The target is an HTH LytTR-type domain-containing protein from Emticicia.

Target sequence: MMNTVKILHKKRVFADEIVMLKGNVNYTELHFKNGKKIILAKTLKILYSTFSEHGFFRINRSNAVNIRYLSKTLENYAVVKLVNNVELNVSRRRRKHLKEFIYETTNI

Starting nanobody, numbered sequentially along the chain: DVQLQESGGGLVQAGGSLRLSCAASGSISDFFLMGWWRQAPGKEREFVARIISERDTDLADSVKGRFTISIDSAENTLALQMNRLKPEDTAVYYCFAFQLDKYWGQGTQVTVSS

Modelled complex:
Amino acid sequence: MMNTVKILHKKRVFADEIVMLKGNVNYTELHFKNGKKIILAKTLKILYSTFSEHGFFRINRSNAVNIRYLSKTLENYAVVKLVNNVELNVSRRRRKHLKEFIYETTNI
Amino acid sequence: DVQLQESGGGLVQAGGSLRLSCAASGSISDFFLMGWWRQAPGKEREFVARIISERDTDLADSVKGRFTISIDSAENTLALQMNRLKPEDTAVYYCFAFQLDKYWGQGTQVTVSS
């Protein structure tokens, strides 16, 4: 059973196909694993509230990542690398929480 | 689809050592997180050790100082070195890998006799 997330009134997407959410003030980019992007006129805060139960973690003001697509952590969780080789900074206050989230999401 | 195969289990006397290995189909460096869980009869599966990004290791309190987790890149295996084994360590040990999805091995029995 695949998990879908409602992003618009009549549009749903599969959360496991989205690598990250990138916020730009009043809109958010959904970055898909196949390289496709969808741009929504919703803030990252609003979209993250929808995606947070699907393995997404907000690492800083502008980015939430799907931890399924993490490939590496660097500098003691100060930087994460995604499978598409994108590197993103993790806000200092989020680093310990990110490690804990990884443990919780990958634990049986 | 990823397949994990454990080896190295067996019967050992208390105080002894065993080294478990886990071979993966494909490159082991492709996994974000790998680890070992164990399950004793009548108990829930419990965490033993994990390694994140091939370098950040974490061990359960009950095995710290006795067990070591490592990746052997040359052999393309995940290893668990188990020293000073106790009867309480008796369990089926499962290899675990995570990248995109969660993958489990079939398990290898470790029996520690007193």

All structures and outcomes here are computed predictions, and none has been measured in an experiment.

## Variant 1: Asp101Ser

Asp101, in the binder's CDR3, forms a salt bridge with Arg68 in a target loop. With Asp101Ser, the working design is predicted to be roughly matched as a binder. Serine makes no lasting contact, and the binder's Asp58 also loses a hydrogen bond to target Tyr103. The salt bridge seems dispensable, perhaps because water competes for both charges. Asp101 stays.

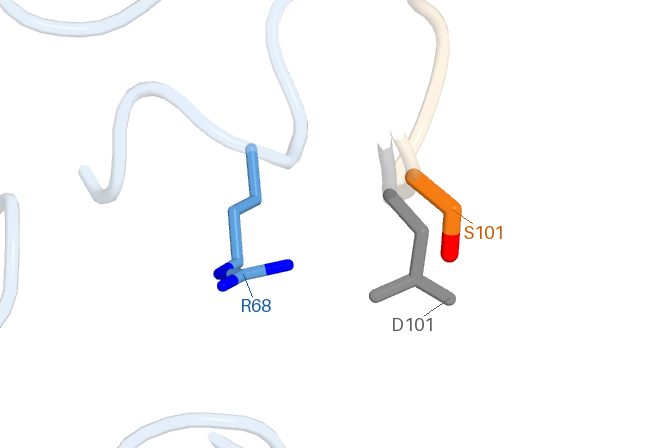
Asp101Ser beside target Arg68, with the old side chain in gray, the new one in orange and target residues in blue. Each close-up shows one of several predicted models, with close polar atoms joined by dashes; the description keeps to bonds found in a majority of the models.

## Variant 2: Phe32Ser

Phe32, in CDR1, rests against the target's Leu70, the strand residues Ser71, Lys72 and Thr73, and Ile102 on a helix. The Phe32Ser variant shows far poorer predicted binding. No reliable complex emerges, so its contacts cannot be read. A small polar side chain probably leaves this broad patch uncovered, and the mutation is dropped.

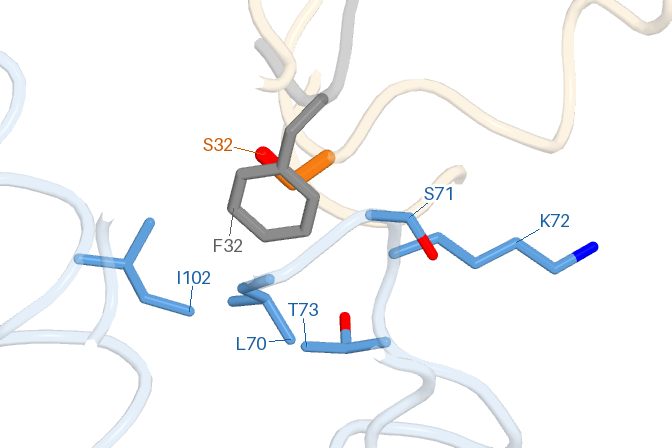
Phe32Ser with target Leu70, Ser71, Lys72, Thr73 and Ile102.

## Variant 3: Ser53Pro

Ser53, in CDR2, lies against target Lys72 and hydrogen-bonds to the backbone of Thr73. With Ser53Pro in place, the target is predicted to be engaged far worse than by the working design. The binder's placement becomes uncertain. Proline has neither a hydroxyl nor a backbone NH to donate, and its ring restricts the loop, any of which could spoil the fit against the target strand. Ser53 is kept.

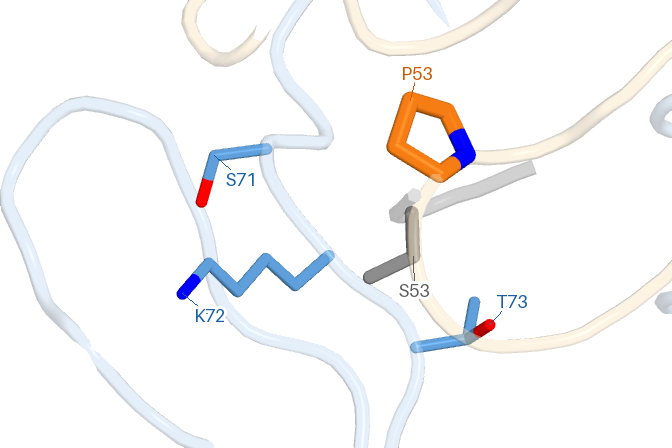
Ser53Pro with target Ser71, Lys72 and Thr73.

## Variant 4: Leu33Phe

Leu33, in CDR1, only grazes Ile102 and Thr106 on the target helix. Variant Leu33Phe is predicted to be affinity-lowering, and it yields no dependable binding geometry. Light contact need not mean spare room: the rigid ring may crowd the helix or neighboring binder residues. Leucine remains.

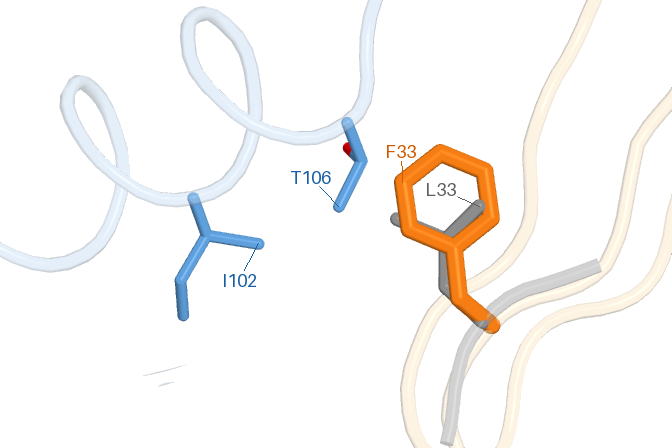
Leu33Phe with target Ile102 and Thr106.

## Variant 5: Arg55Tyr

Arg55, in CDR2, hydrogen-bonds to the backbone of target Thr73. The predicted affinity of the Arg55Tyr variant, set against the working design, comes out ahead. Tyrosine keeps a bond to that backbone, adds one to the threonine side chain and packs against the residue. A ring tipped with a hydroxyl probably suits this partly polar site because it offers both surface and hydrogen bonding, with less flexibility to lose than arginine. Arg55Tyr joins the working design.

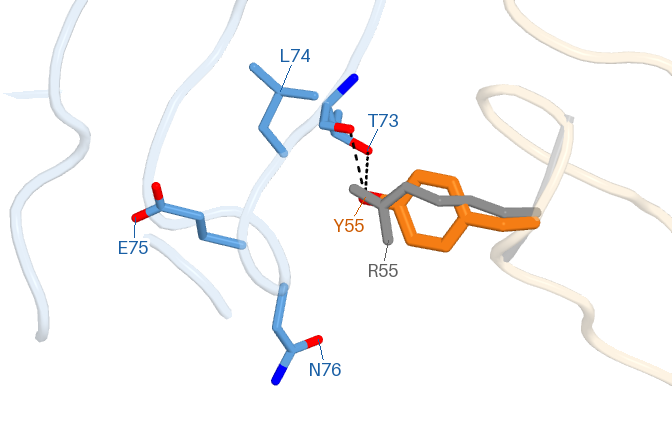
Arg55Tyr with target Thr73, Leu74, Glu75 and Asn76.

## Variant 6: Leu100Pro

Leu100, in CDR3, packs against target Arg68 and Tyr69, and its backbone hydrogen-bonds to both the backbone and the side chain of Arg68. If Leu100Pro goes ahead, the model expects about the same binding as the working design. Proline retains only the bond to the Arg68 side chain, and the binder's Ser53 loses its bond to the side chain of target Thr73. The lost contacts may be worth little, or a stiffer loop may offset them. Leu100 stays.

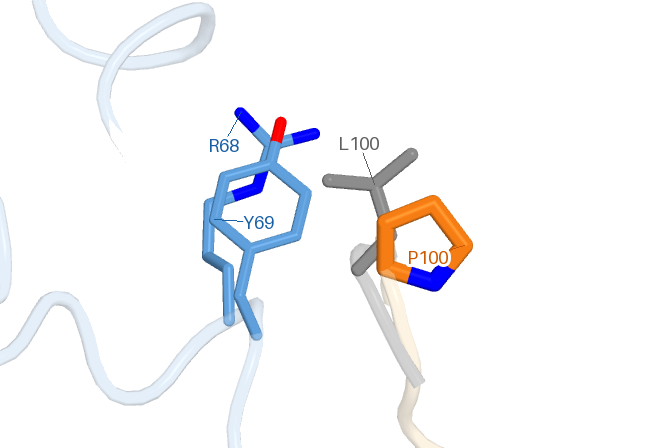
Leu100Pro with target Arg68 and Tyr69.

## Variant 7: Tyr55Gly

Tyr55 in CDR2 now packs against target Thr73 and hydrogen-bonds to its backbone and side chain. The Tyr55Gly variant shows poorer binding in the prediction. Glycine has no persistent contact with the target, which suggests that the side chain itself supplies the benefit here. The extra backbone freedom of glycine may add to the cost. Tyrosine is retained.

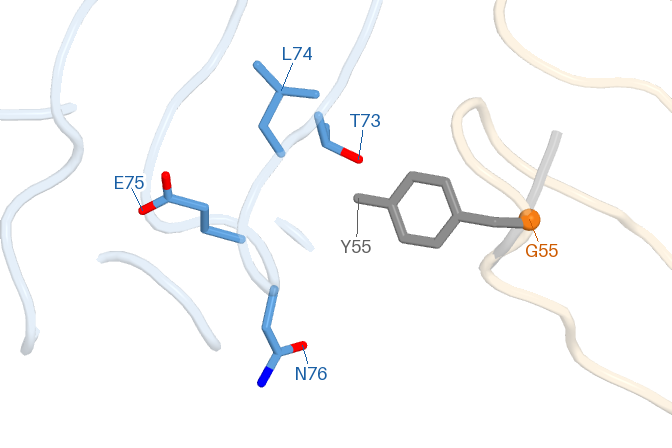
Tyr55Gly with target Thr73, Leu74, Glu75 and Asn76.

## Variant 8: Tyr55Asp

This mutation puts a short, acidic side chain in place of the same tyrosine on target Thr73. With Tyr55Asp, the modelled binder engages the target less well than the working design does. Aspartate settles on no partner. It is probably too short to reach, cannot donate a hydrogen bond when charged, and may be repelled by the target's nearby Glu75. Polarity alone seems insufficient, and Tyr55 stays.

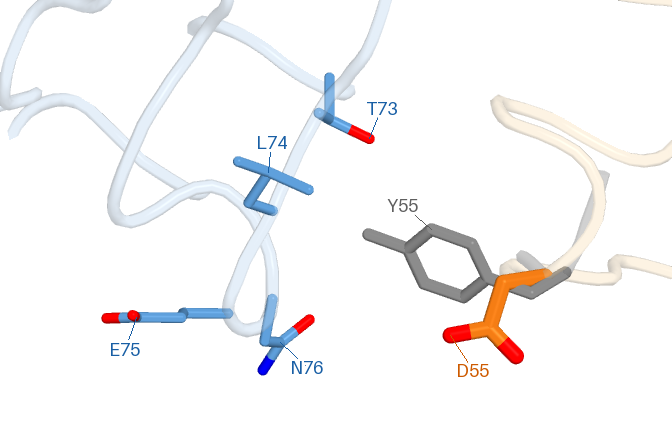
Tyr55Asp with target Thr73, Leu74, Glu75 and Asn76.

## Variant 9: Asp58Pro

Asp58, in CDR2, sits against Tyr103 on the target helix. Variant Asp58Pro is computed to be affinity-lowering. Proline makes no stable contact, and the binder's Ser53 loses its packing on target Lys72 along with its hydrogen bonds to Thr73. Losses several residues from the mutation suggest that proline reshapes or shifts CDR2 as a whole. The mutation is not kept.

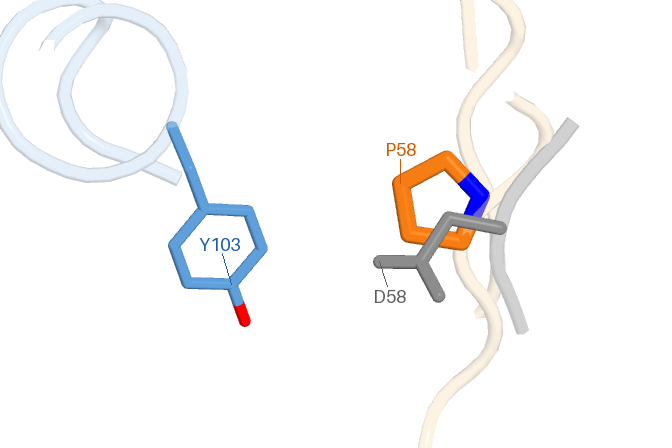
Asp58Pro with target Tyr103.

## Variant 10: Phe32Ser

Phe32Ser returns, this time on the design carrying Tyr55, where Phe32 still covers target Leu70 through Thr73 and Ile102. The variant's predicted affinity comes out far behind that of the working design. Again there is no trustworthy complex. The added contacts in CDR2 apparently cannot make up for losing nonpolar bulk in CDR1, and serine is set aside.

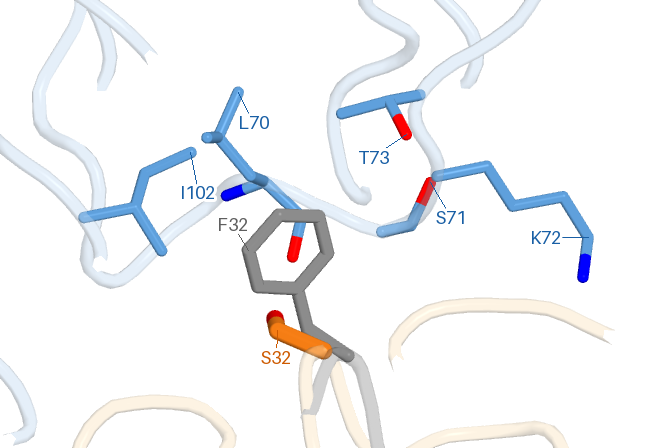
The Phe32Ser variant laid onto the earlier design's pose, with target Leu70, Ser71, Lys72, Thr73 and Ile102.

## Variant 11: Lys102Arg

The binder's Lys102, in CDR3, hydrogen-bonds to the backbone of target Thr105 and leans on Thr106. If Lys102Arg is made, the working design is expected to be about equalled as a binder. Arginine instead packs against Ile108, the last residue of the target sequence, and bonds to its backbone. The binder's Gln99 loses a bond to the backbone of target Arg68. This looks like an even trade, with either long, basic side chain able to find a partner near the end of the helix. Lysine remains.

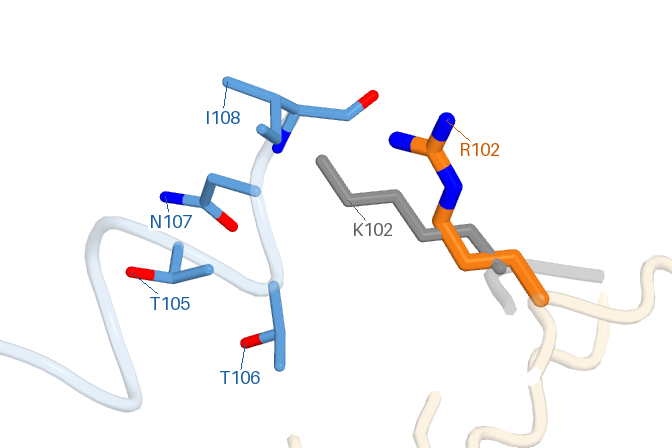
Lys102Arg with target Thr105, Thr106, Asn107 and Ile108.

## Variant 12: Asp58Phe

Here an aromatic ring replaces the CDR2 aspartate that touches target Tyr103. The Asp58Phe variant shows much poorer modelled binding, with no convincing placement on the target. Although phenylalanine could in principle stack with tyrosine, it may be too bulky here, and it removes a negative charge near target Lys99. Together with the proline result, this suggests that the site prefers a small polar residue. Asp58 is kept.

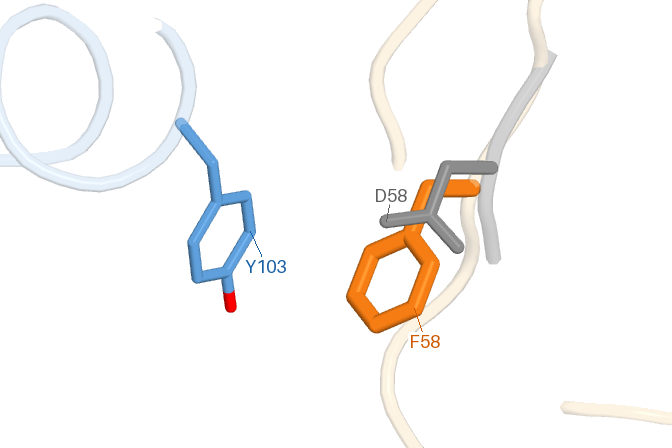
Asp58Phe with target Tyr103.

## Variant 13: Phe96Ala

Phe96, at the base of CDR3, packs against target Thr106. With Phe96Ala in place, the target is predicted to be engaged better than by the working design. Alanine contacts target Ile108 instead. The binder's Lys102 gains a hydrogen bond to the backbone of target Thr106, while Gln99 loses its bond to the backbone of Arg68. Removing the ring probably makes room for the target's tail to settle against the nanobody. Phe96Ala is carried forward alongside Arg55Tyr.

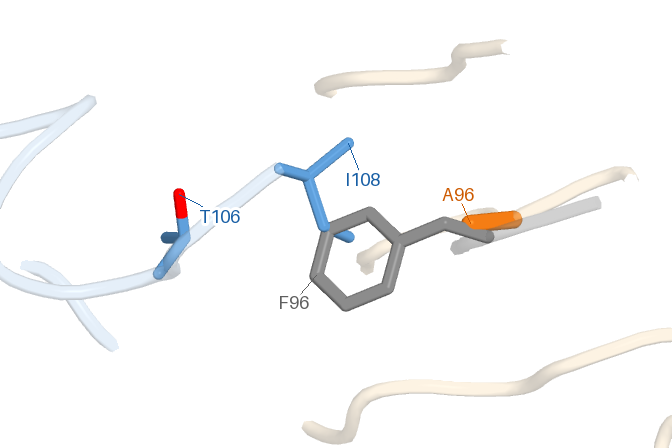
Phe96Ala with target Thr106 and Ile108.

## Variant 14: Asp101Asn

Asp101 in CDR3 still pairs with target Arg68, and asparagine offers a similar shape without the charge. Variant Asp101Asn is predicted to be roughly affinity-preserving. A neutral hydrogen bond to Arg68 replaces the salt bridge. As with serine, the charge seems to add little at this position. The working design keeps aspartate.

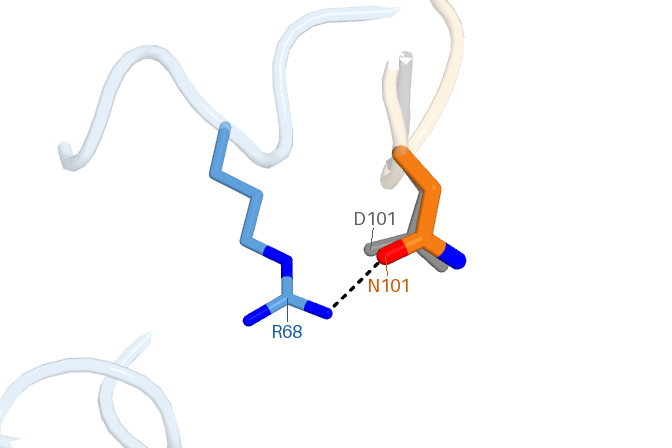
Asp101Asn with target Arg68.

## Variant 15: Ile52Phe

Ile52, in CDR2, packs against target Tyr103. The computed affinity of the Ile52Phe variant falls far behind that of the working design, and no well-defined complex forms. Isoleucine lies between the target helix and the Tyr77 loop, where a longer, flat ring may not fit. Such a clash could also displace the binder's adjacent Ser53. Isoleucine stays.

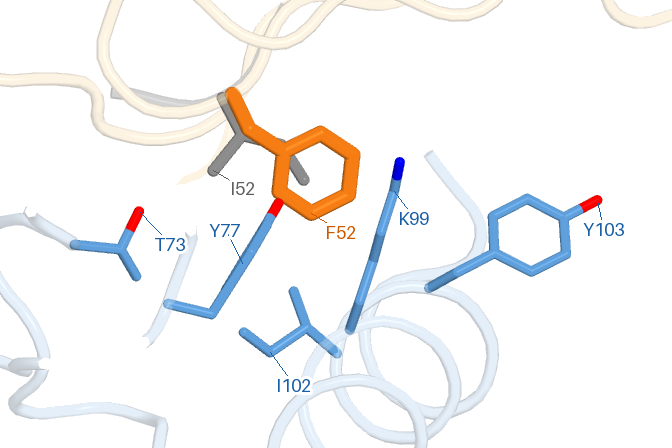
Ile52Phe with target Thr73, Tyr77, Lys99, Ile102 and Tyr103.

## Variant 16: Phe32Leu

Phe32 in CDR1 continues to span target Leu70, Ser71, Lys72, Thr73 and Ile102. If Phe32Leu goes ahead, the working design is predicted to be outperformed as a binder. Leucine touches only Leu70, Ser71 and Lys72, but other contacts appear: binder Leu33 packs on target Ile102, binder Ile52 on target Tyr77, and binder Lys102 on target Asn107. The binder's Gln99 loses a hydrogen bond to the backbone of target Leu70. Leucine probably preserves the nonpolar cover that serine lacks, while its smaller size lets the surrounding loops seat more closely. Phe32Leu is adopted.

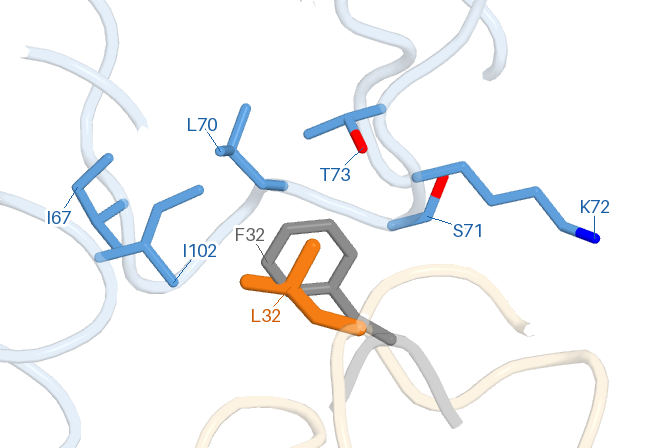
Phe32Leu with target Ile67, Leu70, Ser71, Lys72, Thr73 and Ile102.

## The final design

The best design is Phe32Leu + Arg55Tyr + Phe96Ala. It is predicted to bind far better than the starting nanobody, though its modelled interface carries only moderate confidence.

Final sequence: DVQLQESGGGLVQAGGSLRLSCAASGSISDFLLMGWWRQAPGKEREFVARIISEYDTDLADSVKGRFTISIDSAENTLALQMNRLKPEDTAVYYCAAFQLDKYWGQGTQVTVSS

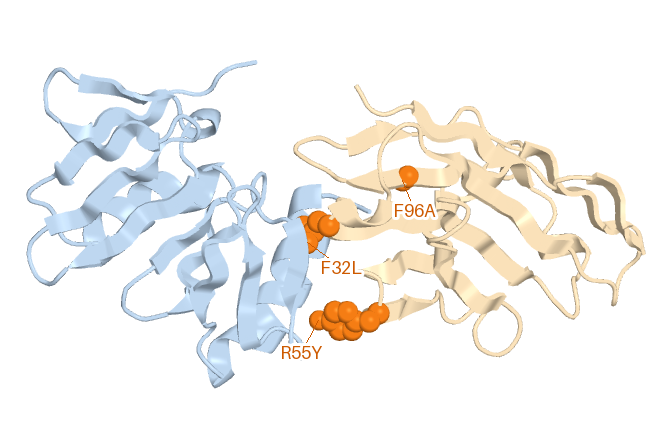
The whole final complex, with the target in pale blue, the binder in pale orange and the side chains that differ from the start as orange spheres.

## What this target wants

Along the target's stretch from Leu70 to Thr73, the predictions favor a medium-sized hydrophobic residue at binder position 32, with leucine ahead of phenylalanine and serine far behind. They also favor serine at 53 and tyrosine at 55, both hydrogen-bonding to Thr73.

Against the target helix, they favor keeping the binder's aliphatic Leu33 and Ile52, and Asp58, which in the final model bonds to target Tyr103 and pairs with Lys99. Alanine at binder position 96 appears to leave room for target Ile108, which also meets the binder's Trp37, Arg50 and Lys102. The binder's Asp56 contacts target Tyr77 and Lys99, but its importance is untested.

Binder positions 100 to 102 tolerate the substitutions tried, without predicted gain. The changes to avoid are phenylalanine at 33, 52 or 58, proline at 53 or 58, and glycine or aspartate at 55. Overall, the predictions favor hydrogen bonding along the strand and modestly sized side chains where the binder meets the helix and its tail.